The target is Host factor-I protein: MKYMHMFFDSILMYLEHYEMPCTFVLSNGKPLKGKVVGRDKYMIYVETEEKQHFLFKSNVMDVIPNEKIDLKTAKESVKNHLSKKTRSGI

The starting binder is a nanobody, numbered sequentially rather than by an antibody scheme: DVQLQESGGGLVQAGGSLRLSCAASGSTESIITIGWWRQAPGKEREFVARIGYMGSTELADSVKGRFTISIDSAENTLALQMNRLKPEDTAVYYCFAGALGFYWGQGTQVTVSS

Predicted structure:
């Protein structure tokens, strides 16, 4: 379970790339429907129909994509990114 | 898919302690949040405790200072240590996970006698 923090970041990267609509379930149980338009170490940038939101990752209880995602592809997105970065850095 | 299995429930006298466990299996890498809810007879299910991103923890006010939540990553298990138990802690305790959807265990009964 400790390694799931890196996988959550991989999922967010996947959702941002594919512009996938999601429901974010916040720590108070409130749903927020939108898509990932950015992220940083601590936050998720979410665009709704009306506003942009900045959510702390620690305040998100779940992210429910509107469509089933390919977990294998989401994992490989992070590996491929890190691999390309290492090769480019040489 | 995440599967959750609770254990450790039982009967205990007020002032006593109990340790609940929740074993997680399946696509556990997708877990964003894992924790506990409880439901007392005739009441709505209520939040007890969770562990989320970067190990952040939250406990309900009613259990702060008495309950501790932890993860054993080697065994892929969640634990809830319940100390100074009160009769009002009597409930069915459910393990839950947020993992691209919500998943629930079957629940384990905790009964605290006066």
């Amino acid at each position: 379970m400790k390694y799931m923090h890196m996988f959550f970041d991989s999922i967010l990267m996947y959702l941002e790339h594919y512009e996938m609509p999601c429901t974010f379930v916040l720590s108070n149980g409130k749903p927020l429907k939108g898509k990932v338009v950015g992220r940083d170490k601590y936050m998720i940038y979410v665009e709704t129909e009306e506003k942009q939101h900045f959510l702390f990752k620690s305040n998100v209880m779940d992210v429910i994509p509107n469509e089933k995602i390919d977990l294998k592809t989401a994992k490989e997105s992070v590996k491929n990114h890190l691999s390309k970065k290492t090769r480019s850095g040489i | 898919d995440v599967q959750l299995q609770e254990s450790g429930g039982g009967l205990v006298q007020a002032g006593g302690s109990l340790r609940l466990s929740c074993a997680a299996s399946g696509s556990t890498e997708s877990i964003i949040t894992i924790g506990w809810w409880r439901q007392a007879p005739g009441k709505e299910r209520e939040f007890v405790a969770r562990i989320g991103y970067m190990g952040s923890t939250e406990l309900a006010d009613s259990v702060k200072g008495r309950f501790t939540i932890s993860i054993d990553s080697a065994e892929n298990t969640l634990a809830l240590q319940m100390n100074r138990l009160k009769p009002e802690d009597t409930a069915v305790y459910y393990c839950f996970a947020g993992a691209l959807g919500f998943y629930w265990g079957q629940g384990t009964q905790v009964t605290v006698s006066s």

All structures and outcomes here are computed, so statements about binding reflect predicted interface quality, untested by experiment.

The first candidate is Glu29Asp + Leu100Tyr. Glu29, in CDR1, rests against target Phe7, while Leu100, in CDR3, packs with target Ile11, Pro65 and Ile69 and hydrogen-bonds to Asp62 through its backbone. The pair is a far poorer predicted binder, and the starting design remains the current lead. No reliable pose emerges, so neither the shorter acid nor the larger ring can be singled out.

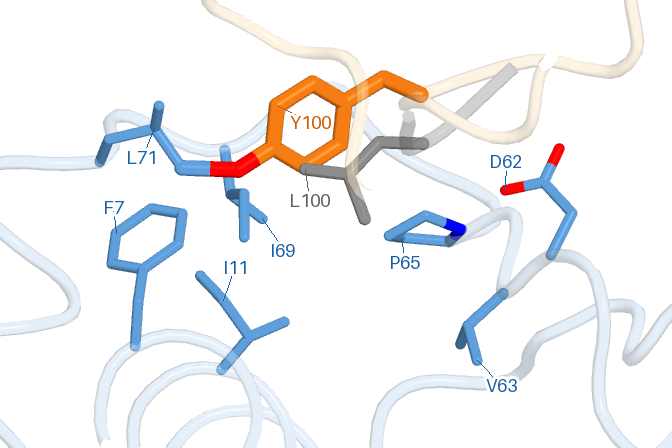
Leu100Tyr near target Ile11, Pro65 and Ile69, with the old side chain gray, the new one orange and target residues blue. These views use one predicted model apiece and draw its polar contacts as dashes; the discussion ignores those that don't recur across predictions.

Next comes Glu58Gln + Phe102Leu. Glu58, in CDR2, grazes target Ser27, and Phe102, in CDR3, lies against target Val25 and Asp62. This candidate ranks higher and becomes the current lead. Gln58 remains peripheral, Leu102 keeps only Asp62, and binder Leu100 trades target Pro65 and Ile69 for Phe7. The contacts offer no clear explanation for the gain.

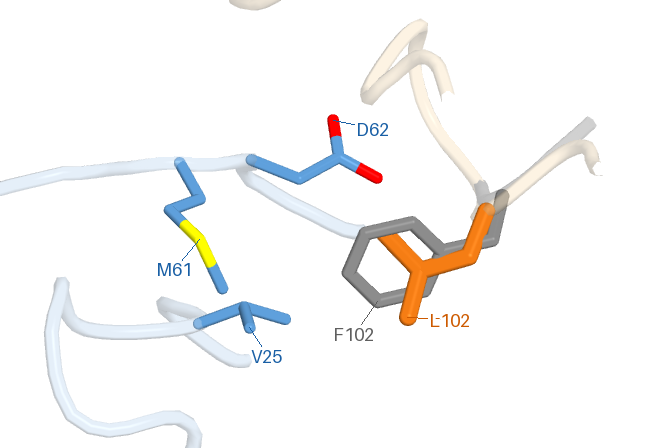
Phe102Leu beside target Val25, Met61 and Asp62.

Ile32Asp + Met54His alters a CDR1 residue packed on target Phe8 and a CDR2 residue packed on target His5. The result is a large predicted loss, without a dependable pose. Placing a carboxylate against a phenyl ring is plausibly costly, though His54 may contribute.

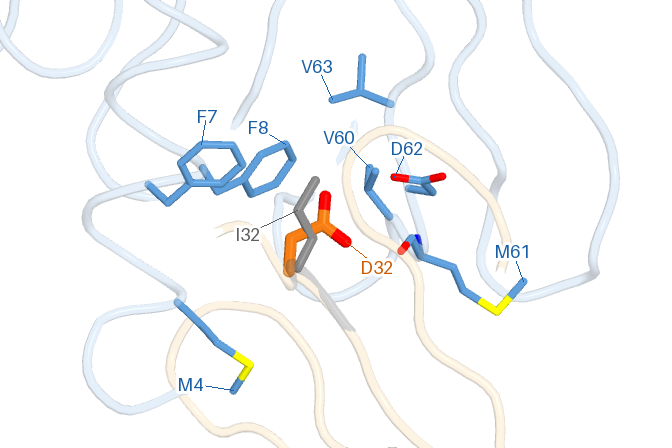
Ile32Asp, overlaid on the lead's pose, near target Phe7, Phe8 and Val63.

Gly98Ser + Leu102Arg changes CDR3, where Gly98 skims target Met61 and Asp62 and Leu102 touches Asp62. It underperforms badly in silico, and its placement is uncertain. Position 98 may have no room for a side chain, but this pair cannot separate that from the new charge.

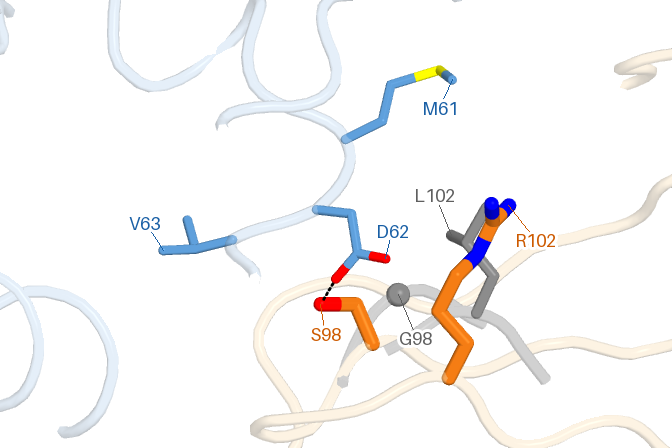
Gly98Ser + Leu102Arg beside target Met61, Asp62 and Val63.

In Met54Ala + Leu100Tyr, the outgoing methionine packs on target His5, and the leucine on target Phe7 and Val63. The candidate is a better predicted binder, and both changes carry forward. Ala54 makes a backbone hydrogen bond to His5, as does binder Ile31. Tyr100 reaches target Phe8, Ile11 and Leu71 while keeping its backbone bond to Asp62. The ring may fill this hydrophobic patch better, and tyrosine alone evidently does not explain the first candidate's loss.

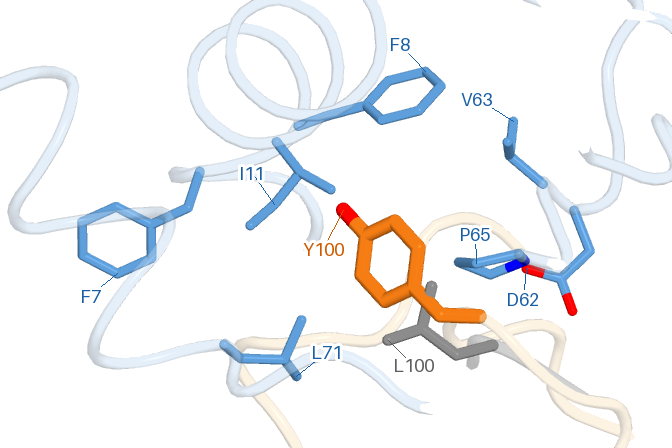
Leu100Tyr among target Phe7, Phe8, Ile11 and Leu71.

Tyr53Arg + Tyr100Trp replaces two rings. Tyr53, in CDR2, packs with target His5, Phe8 and Lys57 and hydrogen-bonds to Asp9, while Tyr100 covers Phe8, Ile11 and Leu71. The candidate ranks far lower and finds no convincing pose. Arginine may be unwelcome beside Lys57, or tryptophan too bulky for its patch.

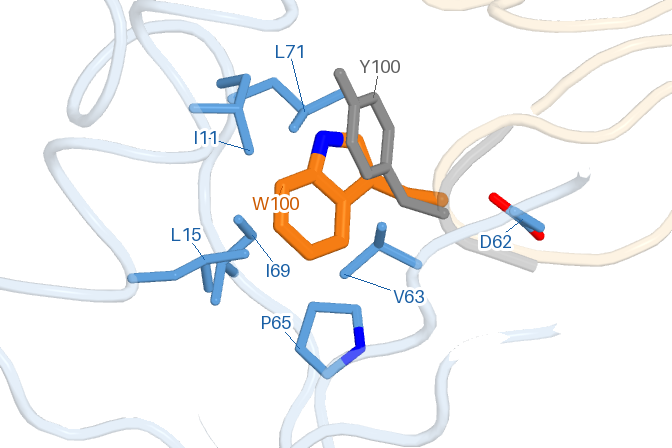
Tyr100Trp, overlaid on the lead's pose, near target Ile11, Leu15 and Leu71.

Phe96Ile + Tyr100Leu takes one CDR3 ring off target Met61 and another off Phe8, Ile11 and Leu71. It is expected to be a weaker binder than the current lead. Ile96 hardly reaches Met61, and Leu100 settles on target Phe7, Ile11, Val63 and Pro65. Binder Ile31 and Thr33 lose hydrogen bonds to the target backbone, although Arg50 gains one. Reduced aromatic packing at either position could be responsible.

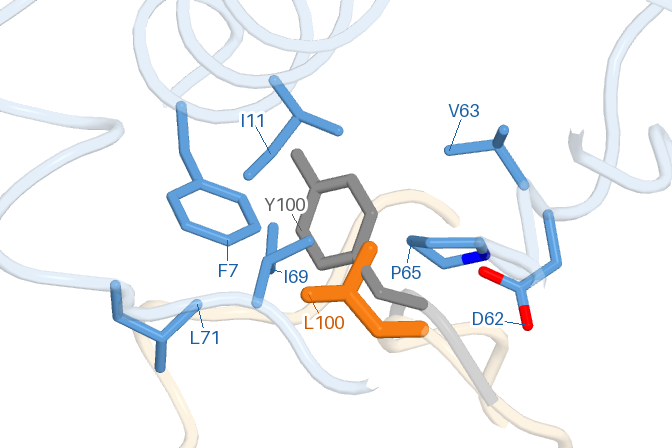
Tyr100Leu near target Phe7, Ile11, Val63 and Pro65.

The next candidate is Thr33Ala + Ile34Met + Gly98Leu. In CDR1, Thr33 hydrogen-bonds to the backbone of target Val60 and Met61, and Ile34 packs on target Met1 and Met4. Gly98 lies at the edge of Met61 and Asp62. A steep predicted loss follows, with no trustworthy pose. Removing the threonine hydroxyl and crowding position 98 are both plausible causes.

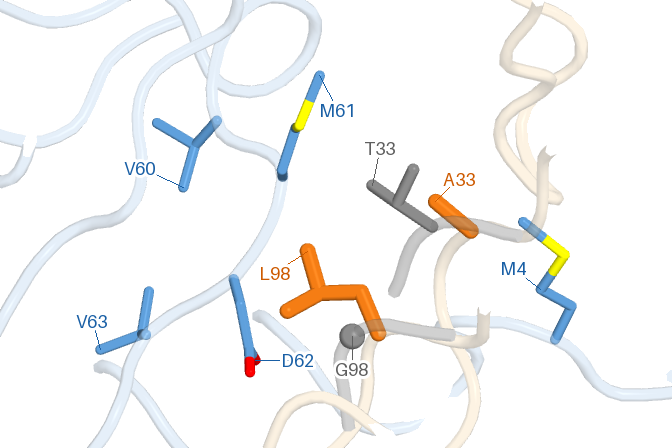
Thr33Ala + Gly98Leu, overlaid on the lead's pose, along target Val60, Met61 and Asp62.

Ser30Val + Ile31Leu + Leu102Arg spans two loops. In CDR1, Ser30 brushes target Leu71, and Ile31 packs on Met1 and Met4 with a backbone bond to His5. Leu102 sits against target Asp62. The trio outperforms the current lead in silico and replaces it. Val30 packs on target Ile11 and Lys75, Leu31 keeps both methionines, and Arg102 rests on target Ile64. Binder Tyr53 swaps its hydrogen bond to target Asp9 for one to the Lys41 backbone. The added nonpolar contact at 30 may help, though no change is isolated. Since arginine is tolerated here, Gly98Ser becomes the likelier cause of that earlier loss.

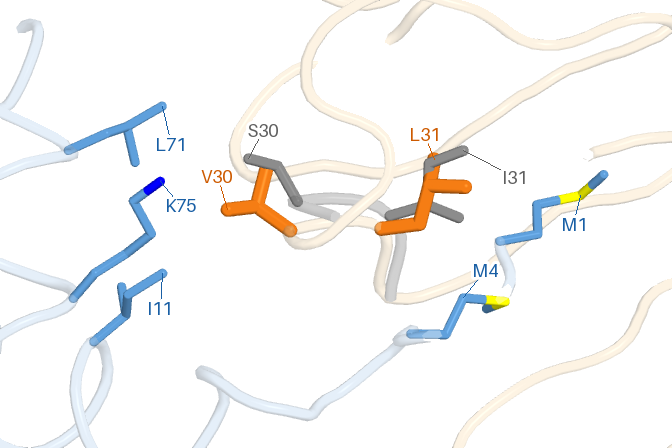
Ser30Val + Ile31Leu near target Met1, Met4, Ile11 and Lys75.

Glu29Asp + Tyr100Leu + Arg102Phe follows. Glu29 now touches target Phe7 and forms a salt bridge with Lys75, Tyr100 packs on Ile11 and Val63, and Arg102 on Ile64. This candidate ranks much lower. Yet Asp29 retains both contacts, Leu100 packs on target Ile11 and Pro65, and Phe102 on Val25 and Asp62. Binder Thr33 loses its hydrogen bond to the target Met61 backbone, which may matter, but the contacts poorly explain so large a drop.

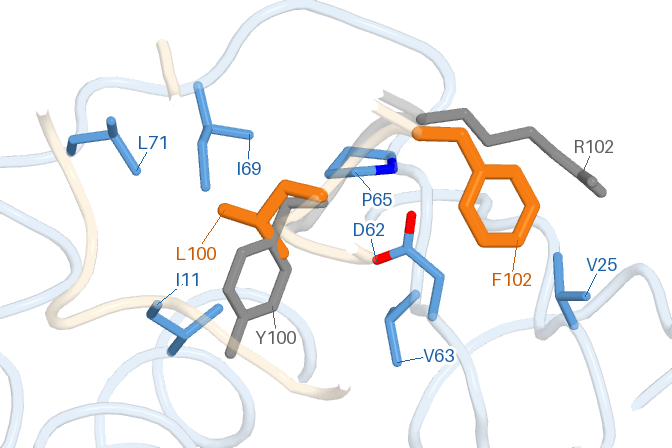
Tyr100Leu + Arg102Phe near target Ile11, Val25, Asp62 and Pro65.

Ala54Val + Gly101Phe enlarges two small residues: Ala54 only brushes target His5, and Gly101, in CDR3, bonds through its backbone to target Asp62. The outcome is a far poorer predicted binder with no settled pose. Glycine permits backbone angles that other residues resist, so phenylalanine may distort the loop.

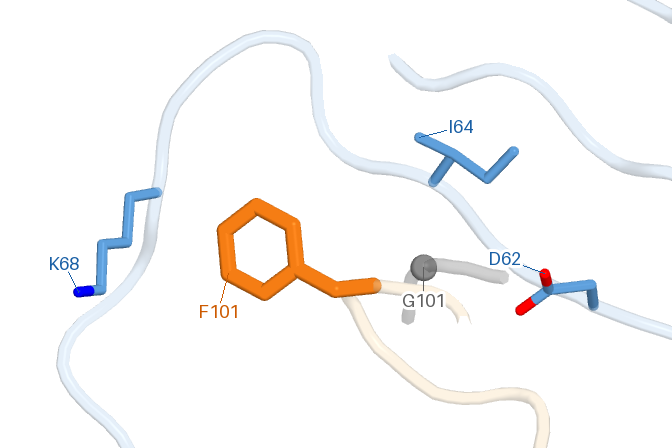
Gly101Phe near target Asp62, Ile64 and Lys68.

Glu29Met + Ile34Leu changes the residue contacting target Phe7 and Lys75 and the one packed on Met1 and Met4. It underperforms heavily in silico, leaving no reliable contacts to inspect. Methionine cannot form the salt bridge, and leucine's different branching may fit the target methionines less well.

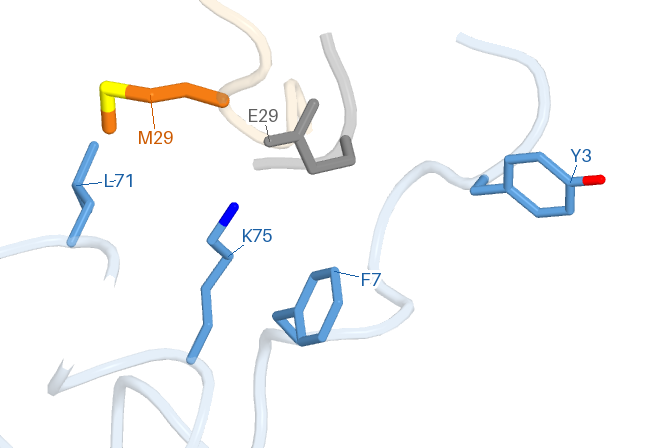
Glu29Met, overlaid on the lead's pose, near target Tyr3, Phe7 and Lys75.

Arg50Glu + Tyr53Pro falls in CDR2. Arg50 hydrogen-bonds to the target Ser58 backbone and packs on Met61. Tyr53 packs with target His5, Phe8 and Lys57 and hydrogen-bonds to His5 and Lys41. The predicted loss is large and the pose unresolved. Glutamate cannot replace arginine as a hydrogen-bond donor, and proline lacks both the aromatic ring and a backbone NH, so either could be responsible.

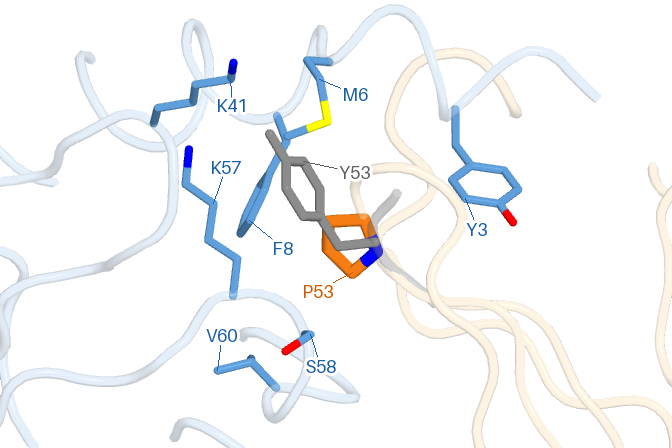
Tyr53Pro near target Phe8, Lys41 and Lys57.

Glu29Ile + Gly101Asp replaces the salt-bridge partner of target Lys75 and the glycine bonded to target Asp62. This is expected to be a much weaker binder, and no credible pose appears. It removes a favorable charge pair and probably brings two acids together, either of which could hurt.

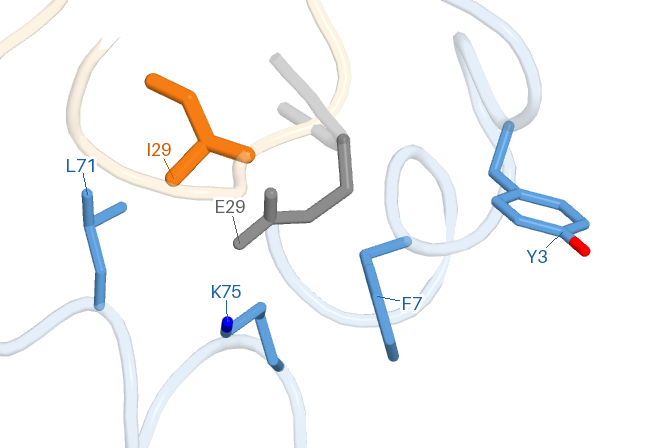
Glu29Ile, overlaid on the lead's pose, near target Phe7, Leu71 and Lys75.

Another candidate is Thr28Lys + Ile32Trp + Gly98Asp. Thr28, in CDR1, grazes target Met1 and Met4. Ile32 packs among target Phe8, Asp62 and Val63 with a backbone bond to His5, and Gly98 skims Met61 and Asp62. It ranks far lower, with no dependable placement. Tryptophan may overfill the space at 32, and Asp98 may repel target Asp62.

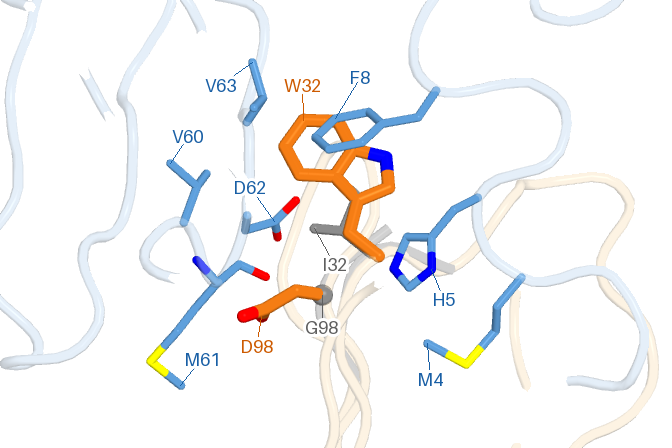
Ile32Trp + Gly98Asp, overlaid on the lead's pose, near target Phe8, Met61 and Asp62.

In Glu29Tyr + Ala54Asn + Ser56Thr, the outgoing glutamate contacts target Phe7 and Lys75, while the two CDR2 residues lightly touch target His5 and Ser58, respectively. The candidate shows a large predicted loss and no reliable pose. Losing the salt bridge is one possible cause, though the CDR2 changes cannot be excluded.

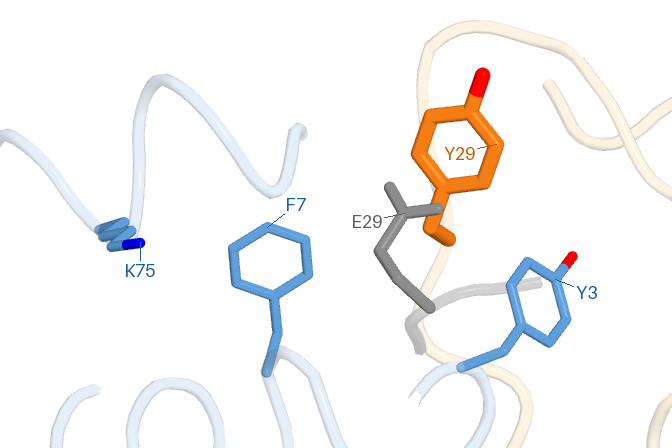
Glu29Tyr near target Tyr3, Phe7 and Lys75.

The best design overall is the lead established by Ser30Val + Ile31Leu + Leu102Arg. It has a confidently modelled interface and is a far better predicted binder than the start, from which it differs by Ser30Val + Ile31Leu + Met54Ala + Glu58Gln + Leu100Tyr + Phe102Arg.

Its sequence is: DVQLQESGGGLVQAGGSLRLSCAASGSTEVLITIGWWRQAPGKEREFVARIGYAGSTQLADSVKGRFTISIDSAENTLALQMNRLKPEDTAVYYCFAGAYGRYWGQGTQVTVSS

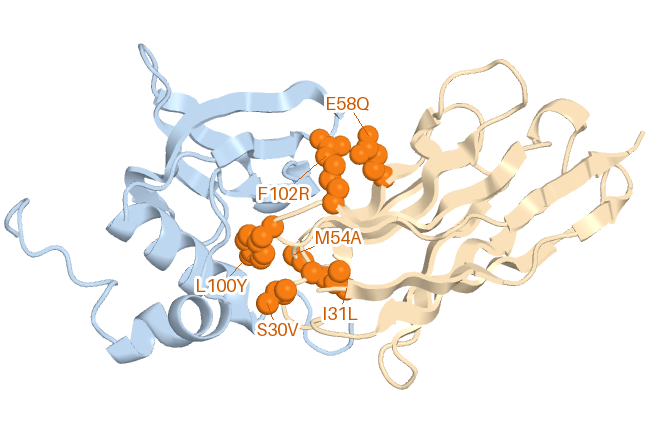
The whole final complex, with the target pale blue, the binder pale orange and side chains that differ from the start as orange spheres.

For this target, the predictions favor nonpolar packing supported by backbone hydrogen bonds. On the binder, that means aliphatic residues at 30, 31, 32 and 34 against target Met1, Met4, Phe8 and Ile11, with Tyr53 on His5, Phe8 and Lys57, Phe96 on Met61, and Tyr100 on Ile11 and Val63. Thr33 and Arg50 bond to the target backbone at Met61 and Ser58, and the backbone of binder residues 99 to 101 engages target Asp62. Glu29 pairs with target Lys75, and Arg102 is accommodated on Ile64.

The predictions disfavor replacing Glu29 (even with aspartate), Tyr53, Gly98 or Gly101, putting charge or bulk at 32, and moving from tyrosine at 100 to leucine or tryptophan. Because every candidate combines changes, these preferences for individual positions remain inferences.